Reading an antibody interface on a C_GCAxxG_C_C family protein

The surface covered in this study is a patch of helices and loops on a C_GCAxxG_C_C family protein from Bacillota. It joins residues near the start of the chain with a stretch much further along, and mixes charged, polar and nonpolar groups. The binder is an antibody Fv. All the complexes are computer models, and every binding outcome is a prediction drawn from them, with nothing measured.

Target sequence, possibly one domain of the protein: MDLAKRVYYYMPDDKAVNQKNRGMFNCSEAMLRAINDKYNLNISEDAKVQMAAFGGGFFMGDACGLLVGGYAGLAHMYTPKTSPMANDKLKTVCREWYLRFNNNFDTVACNKMKPLTGGCSGHPMQAAKIFEKLVNDVGYQVGD

Starting binder: VH: QVQLKESGPGLVAPSQSLSITCTVSGFSLTSFAVNWVRQPPGKGLEWLGMINDEGYTAYNSALKSRLSISKDNSKSQVFLKMNSLHTDDTARYYCARESKIGEVYWGQGTTLTVSS VL: DIQMTQSPASLSASVGETVTITCRASGNKNDNVAWYQQKQGKSPQLLVYYADLLEDGVPSRFSGSGSGTQYSLKINSLQPEDFGSYYCQHSFRLPSTFGGGTKLEIK

Co-folded model of the target and the binder:
């Protein structure tokens, strides 16, 4: 299943259905949860819940929560368990994620992205497509 | 099930104003954006504007000075108003609901003829 | 505003052929491009969204591709029910715009 469709599962249009069944996930948490499902990362619930603090650009309109959720996902994917410090691959992939995100949206700032499109309704799907293409270009093997 | 239905005056004289109502069912206007699109006879589709779940509006740049979109969430209605009509505004007018996953539901459209 | 230049304006093809319709965007920042089919006298129907995601229920002979400023809709093994008009639409930035359309006629 495409990552974009997985992000939609966590941020559906029908807010009342999401609230009733599972609660509303912000963009940062939704992004990480979708990445976790797509790539079988086995991220703990506690780690995923921490992303709630990164929505709405840190609640200040700063860095987009989708960008931050992607960073957290990349950390789980490209940080070797035997050598988590000094991880040049993680740095390279995160820089590329930032650059592709910024090129696509002209900014990383939540408060600057929203006025360009009249809200964020399409941003989760687009961010997911960018992320998935990046991972396909770089390559990912479970347990790397 | 998701449905949208446009209703309007059908025939309007030049320089007058248009008011078209989009009545929706099967979804809440507090959860989805609604777009307005028109199509002149034998021609292509033209995006007119939108109103999102929070009430933010945006308009086609060439028509912005003549357009107004509003809604009544409790009545499940979206309103398109256009002032200073020309014969070139003759078209079929649609409302459409858009989702984040690209699902788009269209009304059947209503025809407006601008003629003396 | 981002403009969508769609080509060709009309196209004739036989059943079983493969056809490609293209759209070029005047600005290029994302892949929020949709493709619609419109049959005579009917409302448009979504085929593809986000450039290459196929809408549920659309036959797999339809596919979208492209990024940046170039986008394509491909119809493999053309069927009689595929004739009609096709439109691309950009939705990354407000205002959204449609391409000029392509009328696909079956020989």
């Amino acid at each position: 299943m495409d990552l974009a469709k997985r992000v939609y599962y966590y941020m559906p249009d029908d807010k009342a259905v999401n609230q009733k069944n599972r609660g509303m996930f912000n963009c940062s948490e939704a992004m990480l949860r979708a990445i976790n499902d797509k790539y079988n990362l086995n991220i703990s619930e506690d780690a995923k819940v921490q992303m709630a603090a990164f929505g709405g650009g840190f609640f200040m309109g700063d860095a987009c929560g989708l960008l931050v959720g992607g960073y957290a996902g990349l950390a789980h994917m490209y940080t070797p368990k035997t050598s988590p410090m000094a991880n040049d691959k993680l740095k390279t992939v995160c820089r590329e994620w930032y650059l592709r995100f910024n090129n696509n949206f002209d900014t990383v700032a939540c408060n600057k992205m929203k006025p360009l499109t009249g809200g964020c309704s399409g941003h989760p799907m687009q961010a997911a497509k960018i992320f998935e293409k990046l991972v396909n270009d770089v390559g990912y093997q479970v347990g790397d | 099930q998701v449905q949208l239905k446009e209703s309007g005056p059908g025939l309007v004289a030049p320089s007058q104003s248009l008011s078209i109502t989009c009545t929706v069912s099967g979804f809440s206007l507090t959860s989805f954006a609604v777009n307005w699109v028109r199509q002149p006879p034998g021609k292509g589709l033209e995006w007119l504007g939108m109103i999102n779940d929070e009430g933010y509006t945006a308009y086609n740049s060439a028509l912005k000075s003549r357009l107004s979109i509003s809604k009544d969430n409790s009545k499940s209605q979206v309103f398109l108003k256009m002032n200073s009509l020309h014969t070139d505004d003759t078209a079929r007018y649609y409302c459409a609901r858009e989702s984040k996953i690209g699902e788009v539901y269209w009304g059947q459209g209503t025809t407006l003829t601008v003629s003396s | 505003d981002i403009q969508m230049t769609q080509s060709p304006a009309s196209l004739s093809a036989s059943v079983g052929e493969t056809v490609t319709i293209t759209c070029r965007a005047s600005g290029n920042k994302n892949d929020n491009v949709a493709w619609y089919q419109q049959k005579q006298g009917k409302s448009p129907q979504l085929l593809v969204y986000y450039a290459d995601l196929l809408e549920d229920g659309v036959p797999s002979r339809f596919s979208g591709s492209g990024s940046g400023t170039q986008y394509s809709l491909k119809i493999n093994s053309l069927q009689p029910e595929d004739f009609g008009s096709y439109y691309c639409q950009h939705s990354f930035r407000l205002p959204s715009t449609f391409g000029g359309g392509t009328k696909l006629e079956i020989k």

Binder residues carry H: for the heavy chain or L: for the light chain, and target residues have no prefix. Numbering runs sequentially along each chain and follows no antibody scheme. Each round edits the template, meaning the best design so far, and is compared with it. The first template is the starting binder, which cannot be placed reliably on the target.

Round 1. Is binding lost with H:N52D + L:Y49F?

Prediction: Yes, binding declines. The edits add a negative charge to CDR-H2 and remove a hydroxyl from the light-chain framework. Neither design has a dependable placement, so contacts cannot explain the difference. Both edits are dropped.

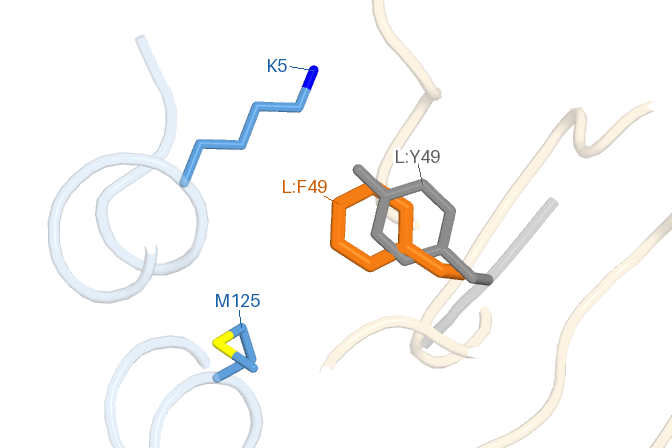
L:Y49F near K5 and M125, with the old side chain gray, the new one orange and target residues blue. Throughout, dashed lines are the polar contacts of just the one model drawn; a bond that most other predictions lack is treated as absent in the text.

Round 2. Does L:F92L strengthen how the binder holds onto the target?

Prediction: Yes, it strengthens binding greatly. The binder now settles into a defined position, with this CDR-L3 leucine resting against T117, G122 and Q126. Glycine has no side chain, so G122 lets a neighbor come close to the target backbone. A branched aliphatic group probably fits that spot better than a broad, rigid ring. This design becomes the template.

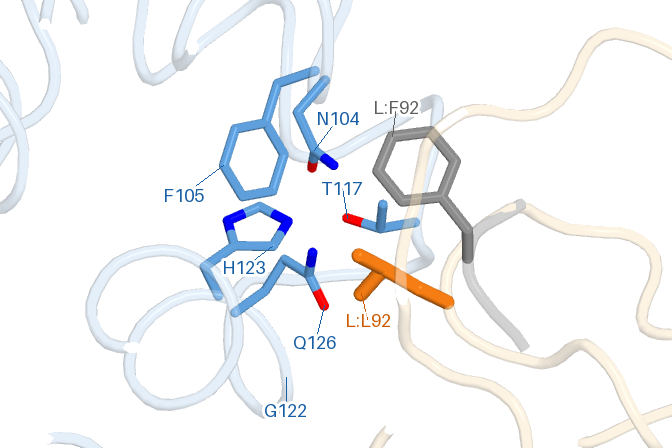
L:F92L with N104, F105, T117, G122, H123 and Q126.

Round 3. Does L:N32Y reduce the binder's affinity for the target?

Prediction: Yes, affinity seems to decrease. The CDR-L1 asparagine only grazes Q126, whereas tyrosine lies against H123 and Q126 and hydrogen-bonds to H123. However, L:L92 loses its contact with G122 and Q126, and L:R93 loses its hydrogen bond to the N104 backbone. The ring may be crowding CDR-L3 out of more valuable contacts. The template stays.

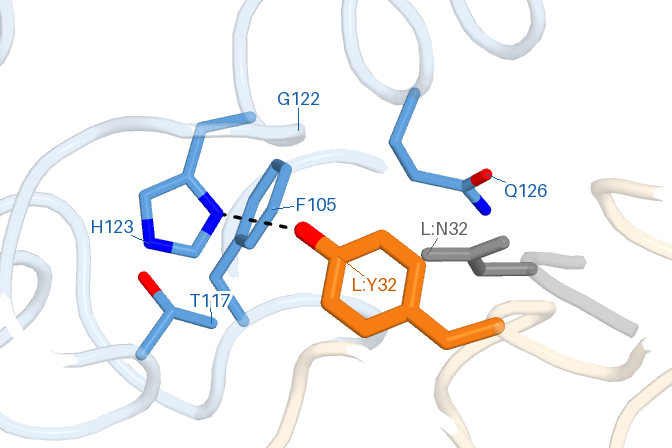
L:N32Y with F105, T117, G122, H123 and Q126.

Round 4. Is binding lost with H:Y56K?

Prediction: No, it is roughly preserved. The CDR-H2 tyrosine hydrogen-bonds to the P115 backbone and covers G118, while lysine finds no lasting partner. Elsewhere, H:K100 gains a salt bridge to D13, and L:K29 trades a hydrogen bond with N104 for one with the N103 backbone. Either these shifts compensate or the tyrosine contributes little. The edit is not kept.

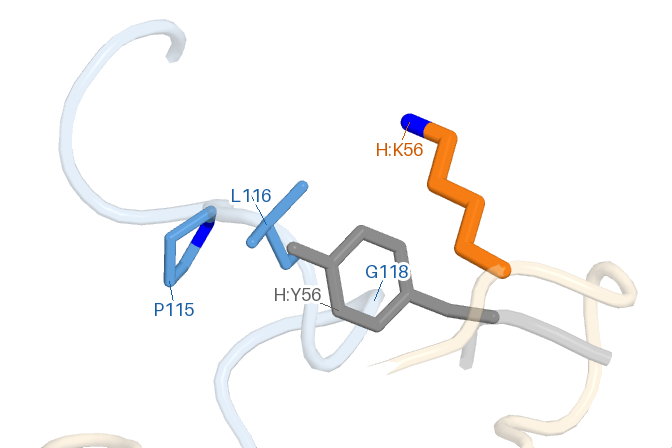
H:Y56K with P115, L116 and G118.

Round 5. Does H:K100R + L:Y50G strengthen the binder's hold?

Prediction: No, binding stays roughly where it was. In CDR-H3, H:K100 touches Y8, D13 and S121 and hydrogen-bonds to the M11 backbone and, through its own backbone, to D13. Arginine here keeps only the Y8 contact and approaches the like charge of K15. In CDR-L2, glycine gives up the tyrosine's contact with M125, Q126 and K129 and its hydrogen bond to the G122 backbone, retaining just a backbone bond to K129. H:E54 gains a salt bridge to K114, but the contacts do not fully explain why so much loss is tolerated. The template is unchanged.

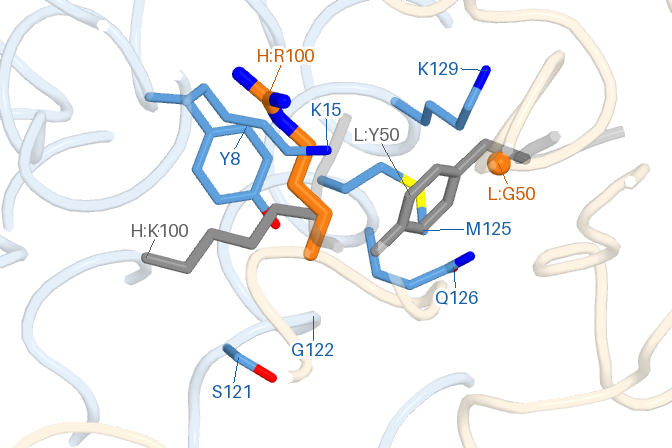
H:K100R + L:Y50G with Y8, K15, S121, G122, M125, Q126 and K129.

Round 6. Does H:I101P + L:L53F + L:S91G reduce affinity?

Prediction: Yes, affinity seems to fall sharply, and the binder can no longer be placed with confidence. In the template, H:I101 in CDR-H3 lies against Y8 and M125, L:L53 in CDR-L2 meets D2, and L:S91 in CDR-L3 has no stable contact. Proline restricts a backbone, glycine loosens one, and phenylalanine adds bulk. Any of them could be responsible, and all are discarded.

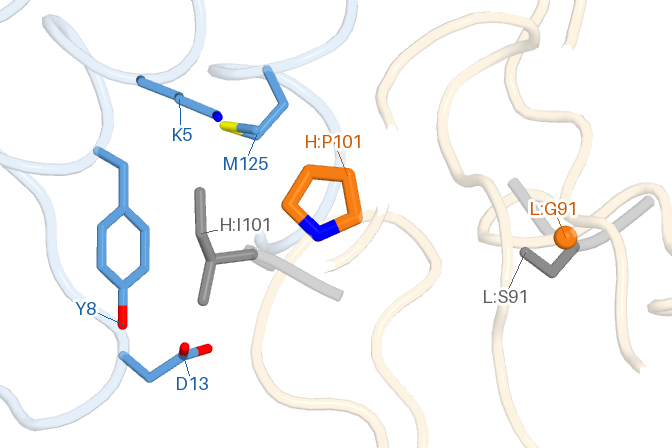
H:I101P + L:S91G, with the variant laid onto the template's pose near K5, Y8, D13 and M125.

Round 7. Is binding lost with L:D31Y + L:Y49A + L:L92I?

Prediction: No, it is about the same. L:D31 in CDR-L1 only skims N104, Q126 and K129, and the framework residue L:Y49 skims K5 and M125. Their replacements make no steady contact. Isoleucine at L:92 keeps T117 and G122 but not Q126, suggesting that another branched aliphatic residue can serve. Hydrogen bonds also shuffle, with L:N30 gaining backbone bonds to N104 and Q126 and L:Y50 losing its bond to G122. None of the edits is adopted.

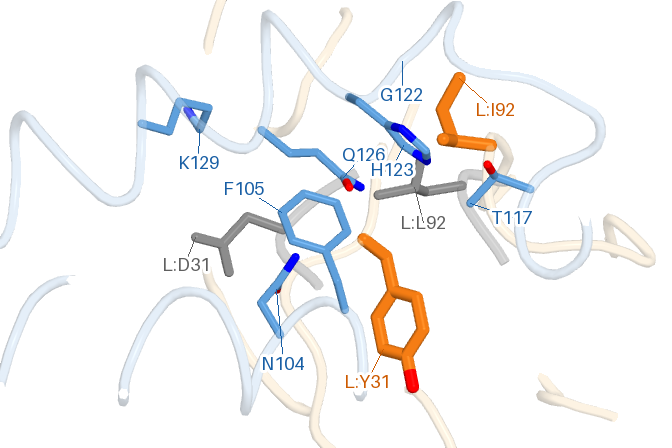
L:L92I + L:D31Y with N104, F105, T117, G122, H123, Q126 and K129.

Round 8. Does H:S31T + H:S99P + L:L92F strengthen binding?

Prediction: No, binding gets weaker. Threonine in CDR-H1 turns a glancing contact into packing and a hydrogen bond with D14. Proline in CDR-H3, though, removes the H:S99 hydrogen bond to D13, and H:F32 and H:K100 also lose contacts with D13. Phenylalanine at L:92 merely brushes T117 and leaves G122 and Q126. That agrees with round 2, although the proline may share the blame. The template stands.

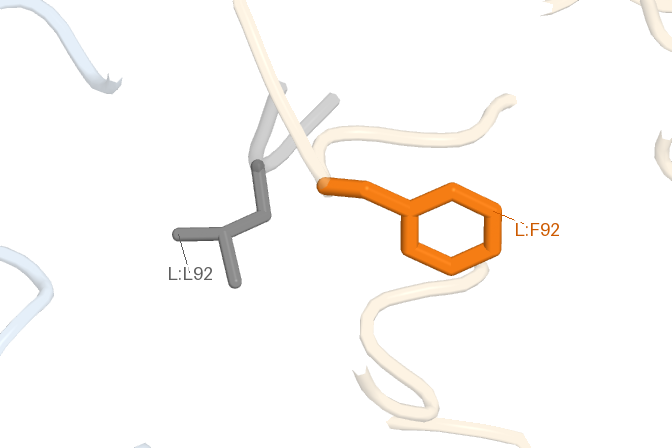
L:L92F, with the old binder laid onto the new pose and no target residue close enough to draw.

Round 9. Does H:F32L + H:K100R + H:E103L reduce affinity?

Prediction: No, affinity seems to increase. Arginine keeps the lysine's hydrogen bonds to M11 and D13, adds one to the S121 backbone, and lies against Y8, M11 and S121. Its flat guanidinium group can donate hydrogen bonds in several directions, which suits exposed backbone carbonyls. Leucine at H:32 in CDR-H1 touches D13 more lightly than phenylalanine does, and H:103 in CDR-H3 has no steady contact as either residue. Arginine is a plausible contributor, but it is not isolated, and round 5 suggests that its fit depends on its surroundings. All three edits enter the template.

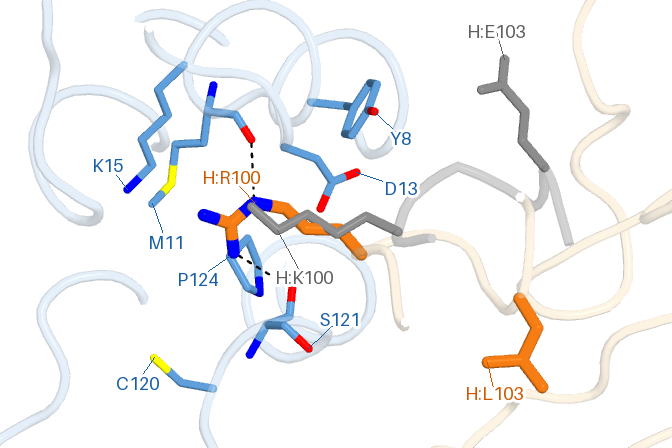
H:K100R + H:E103L with Y8, M11, D13, K15, C120, S121 and P124.

Round 10. Is binding lost with H:E98V + H:S99K?

Prediction: Yes, binding declines. These CDR-H3 edits remove the hydrogen bonds from H:E98 to S121 and from H:S99 to D13. Valine has no polar side chain, and lysine only grazes Y8 and D13, forming no salt bridge despite its charge. Next door, H:R100 gains M125 but loses its hold on M11, so the loop probably sits less well. Neither edit is kept.

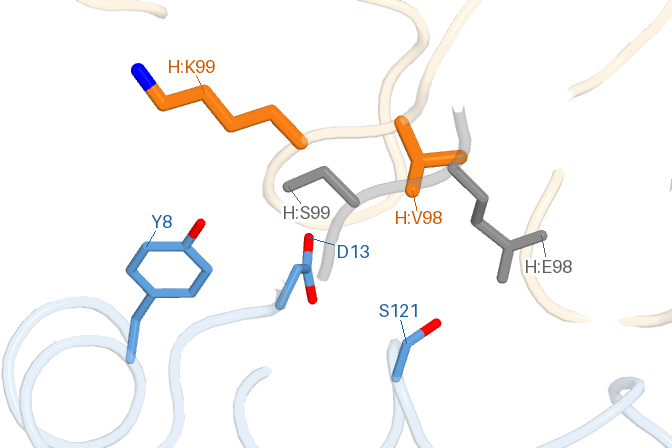
H:S99K + H:E98V with Y8, D13 and S121.

Round 11. Does H:R100G strengthen the binder's hold?

Prediction: No, binding gets much weaker, and no reliable placement remains. Glycine removes the side chain that touches Y8 and links the M11 and S121 backbones, and it may also make the loop floppier. Because this edit stands alone, it is good evidence that H:100 anchors the modeled interface. The arginine stays.

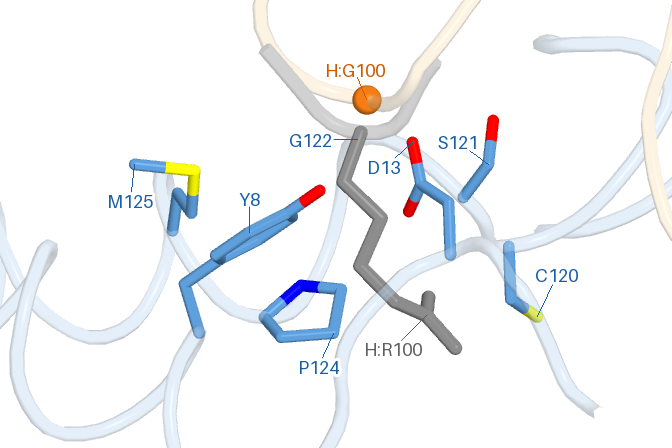
H:R100G with Y8, D13, C120, S121, G122, P124 and M125.

Round 12. Does L:N30K + L:L92H reduce affinity?

Prediction: Yes, affinity seems to decrease. Histidine abandons T117, G122 and Q126 for N104, touching it and hydrogen-bonding to its backbone. Lysine in CDR-L1 loses the asparagine's faint contacts with N104 and Q126, and neighboring L:K29 loses its salt bridge to D106. The new hydrogen bond apparently does not repay these losses. The template is retained.

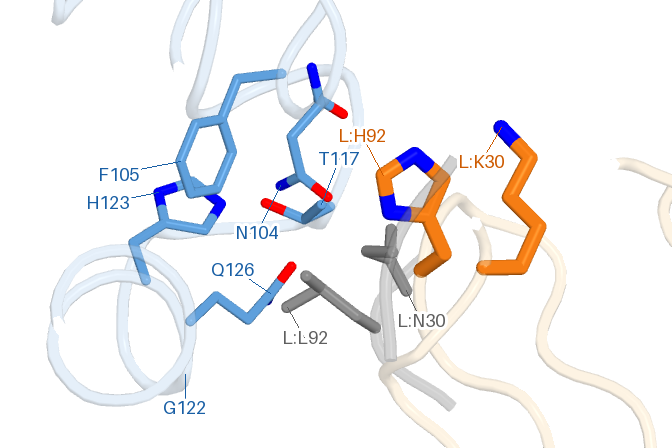
L:L92H + L:N30K with N104, F105, T117, G122, H123 and Q126.

Round 13. Is binding lost with H:L32F + H:S99R + L:L92S?

Prediction: Yes, binding declines steeply, leaving the binder's position uncertain. Phenylalanine at H:32 is compatible with a defined complex in earlier rounds, so suspicion falls on the other edits. Arginine replaces the small serine bonded to D13, and serine at L:92 is probably too short and polar to cover T117, G122 and Q126. Their effects cannot be separated, and the set is dropped.

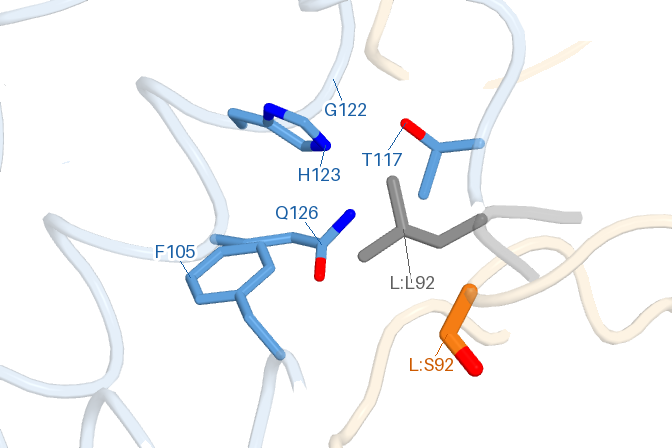
L:L92S with F105, T117, G122, H123 and Q126.

Round 14. Does H:R97D + L:R93N strengthen binding?

Prediction: No, binding gets far weaker. H:R97 in CDR-H3 forms a salt bridge with D14, and aspartate instead puts like charges side by side. L:R93 in CDR-L3 pairs with D106 and hydrogen-bonds to the N104 backbone, while asparagine holds neither. L:L92 also slips off G122. Both acidic sites appear to favor a positive partner, though the cost of each edit is unknown. Both arginines remain.

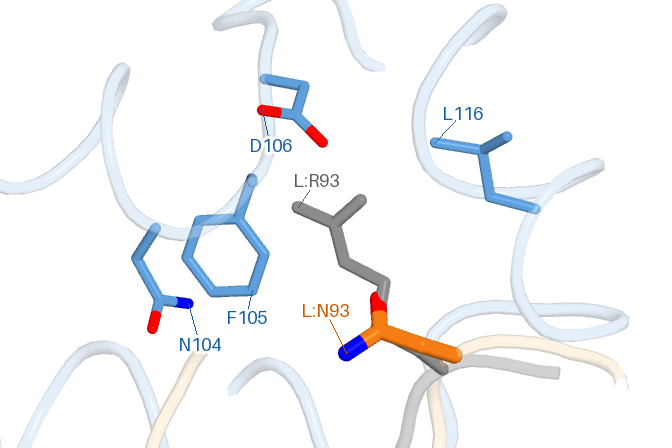
L:R93N with N104, F105, D106 and L116.

Round 15. Does H:S99G + L:Y49N reduce affinity?

Prediction: No, affinity seems to increase. Both positions give something up: glycine loses the hydrogen bond to D13 and only brushes D13 and S121, while asparagine loses the tyrosine's contact with M125. L:Y50 also loses its bond to G122. In return, H:R100 gains a hydrogen bond to the C120 backbone and L:D56 gains a salt bridge to K5. Smaller residues may let their neighbors settle closer, which would fit the poorer results of designs with proline, lysine or arginine at H:99. Neither edit can be credited alone, and both join the template.

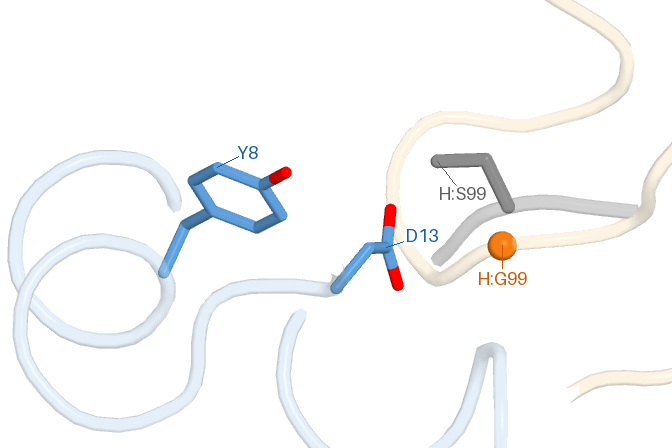
H:S99G with Y8 and D13.

Round 16. Is binding lost with H:R100K + H:V104A + L:L92F?

Prediction: Yes, binding declines severely, and the model gives no trustworthy placement. The arginine being replaced touches Y8, M11, D13, S121 and P124 and bonds to the M11, C120 and S121 backbones. H:V104 in CDR-H3 has no steady contact. Lysine at H:100 supports a defined complex in earlier templates, so losing leucine's fit against T117, G122 and Q126 is a likely cause, though the other edits may add to it. The template stays.

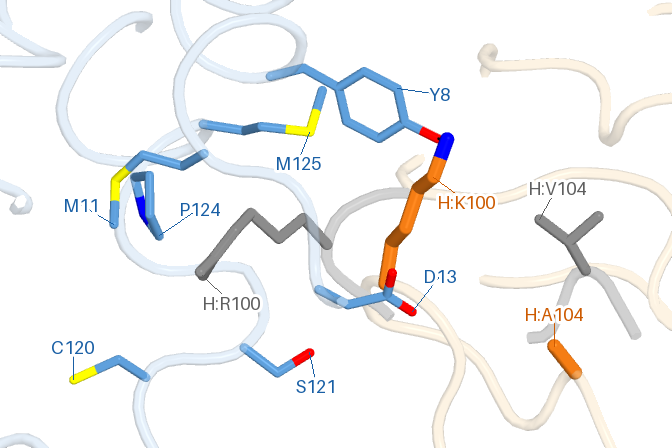
H:R100K + H:V104A with Y8, M11, D13, C120, S121, P124 and M125.

The best design overall comes from round 15 and carries H:F32L + H:S99G + H:K100R + H:E103L + L:Y49N + L:F92L. It is predicted to bind far better than the starting binder, with a confidently modeled interface.

Final binder: VH: QVQLKESGPGLVAPSQSLSITCTVSGFSLTSLAVNWVRQPPGKGLEWLGMINDEGYTAYNSALKSRLSISKDNSKSQVFLKMNSLHTDDTARYYCAREGRIGLVYWGQGTTLTVSS VL: DIQMTQSPASLSASVGETVTITCRASGNKNDNVAWYQQKQGKSPQLLVNYADLLEDGVPSRFSGSGSGTQYSLKINSLQPEDFGSYYCQHSLRLPSTFGGGTKLEIK

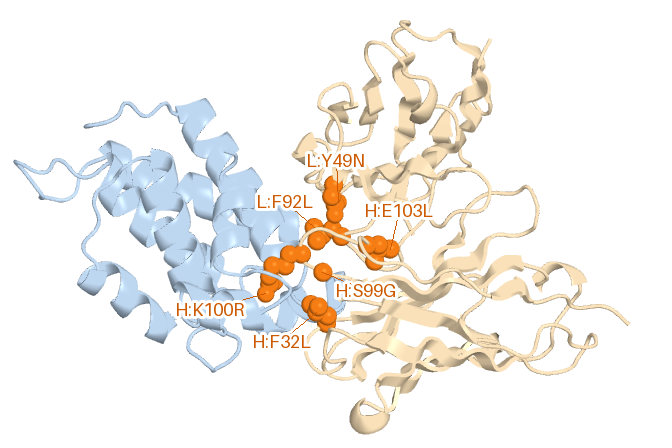
The whole final complex, with the target pale blue, the binder pale orange and side chains that differ from the start as orange spheres.

On this target, the predictions favor two anchors. One is a medium-sized, branched aliphatic residue at L:92 against T117 and G122, with leucine best supported and isoleucine apparently tolerated. The other is a long, positive hydrogen-bond donor at H:100 between Y8, M11 and the C120 to S121 backbone. Arginine fills that role in the best design, beside a small residue at H:99.

Around these anchors, the models favor complementary charges: H:R97 for D14, L:R93 and L:K29 for D106, L:D52 for K129 and L:D56 for K5. H:E98 bonds to S121, H:I101 rests on Y8, and L:L94 meets the stretch from L116 to G118. The tyrosines H:Y56 and L:Y50 add contact but appear replaceable.

The predictions argue against glycine at H:100 and tyrosine at L:32. With less certainty, since the edits mostly come in combinations, they also disfavor rings or small polar residues at L:92, proline or long side chains at H:99, and an acid facing D14. A new contact seems worth having only when it leaves the anchors seated.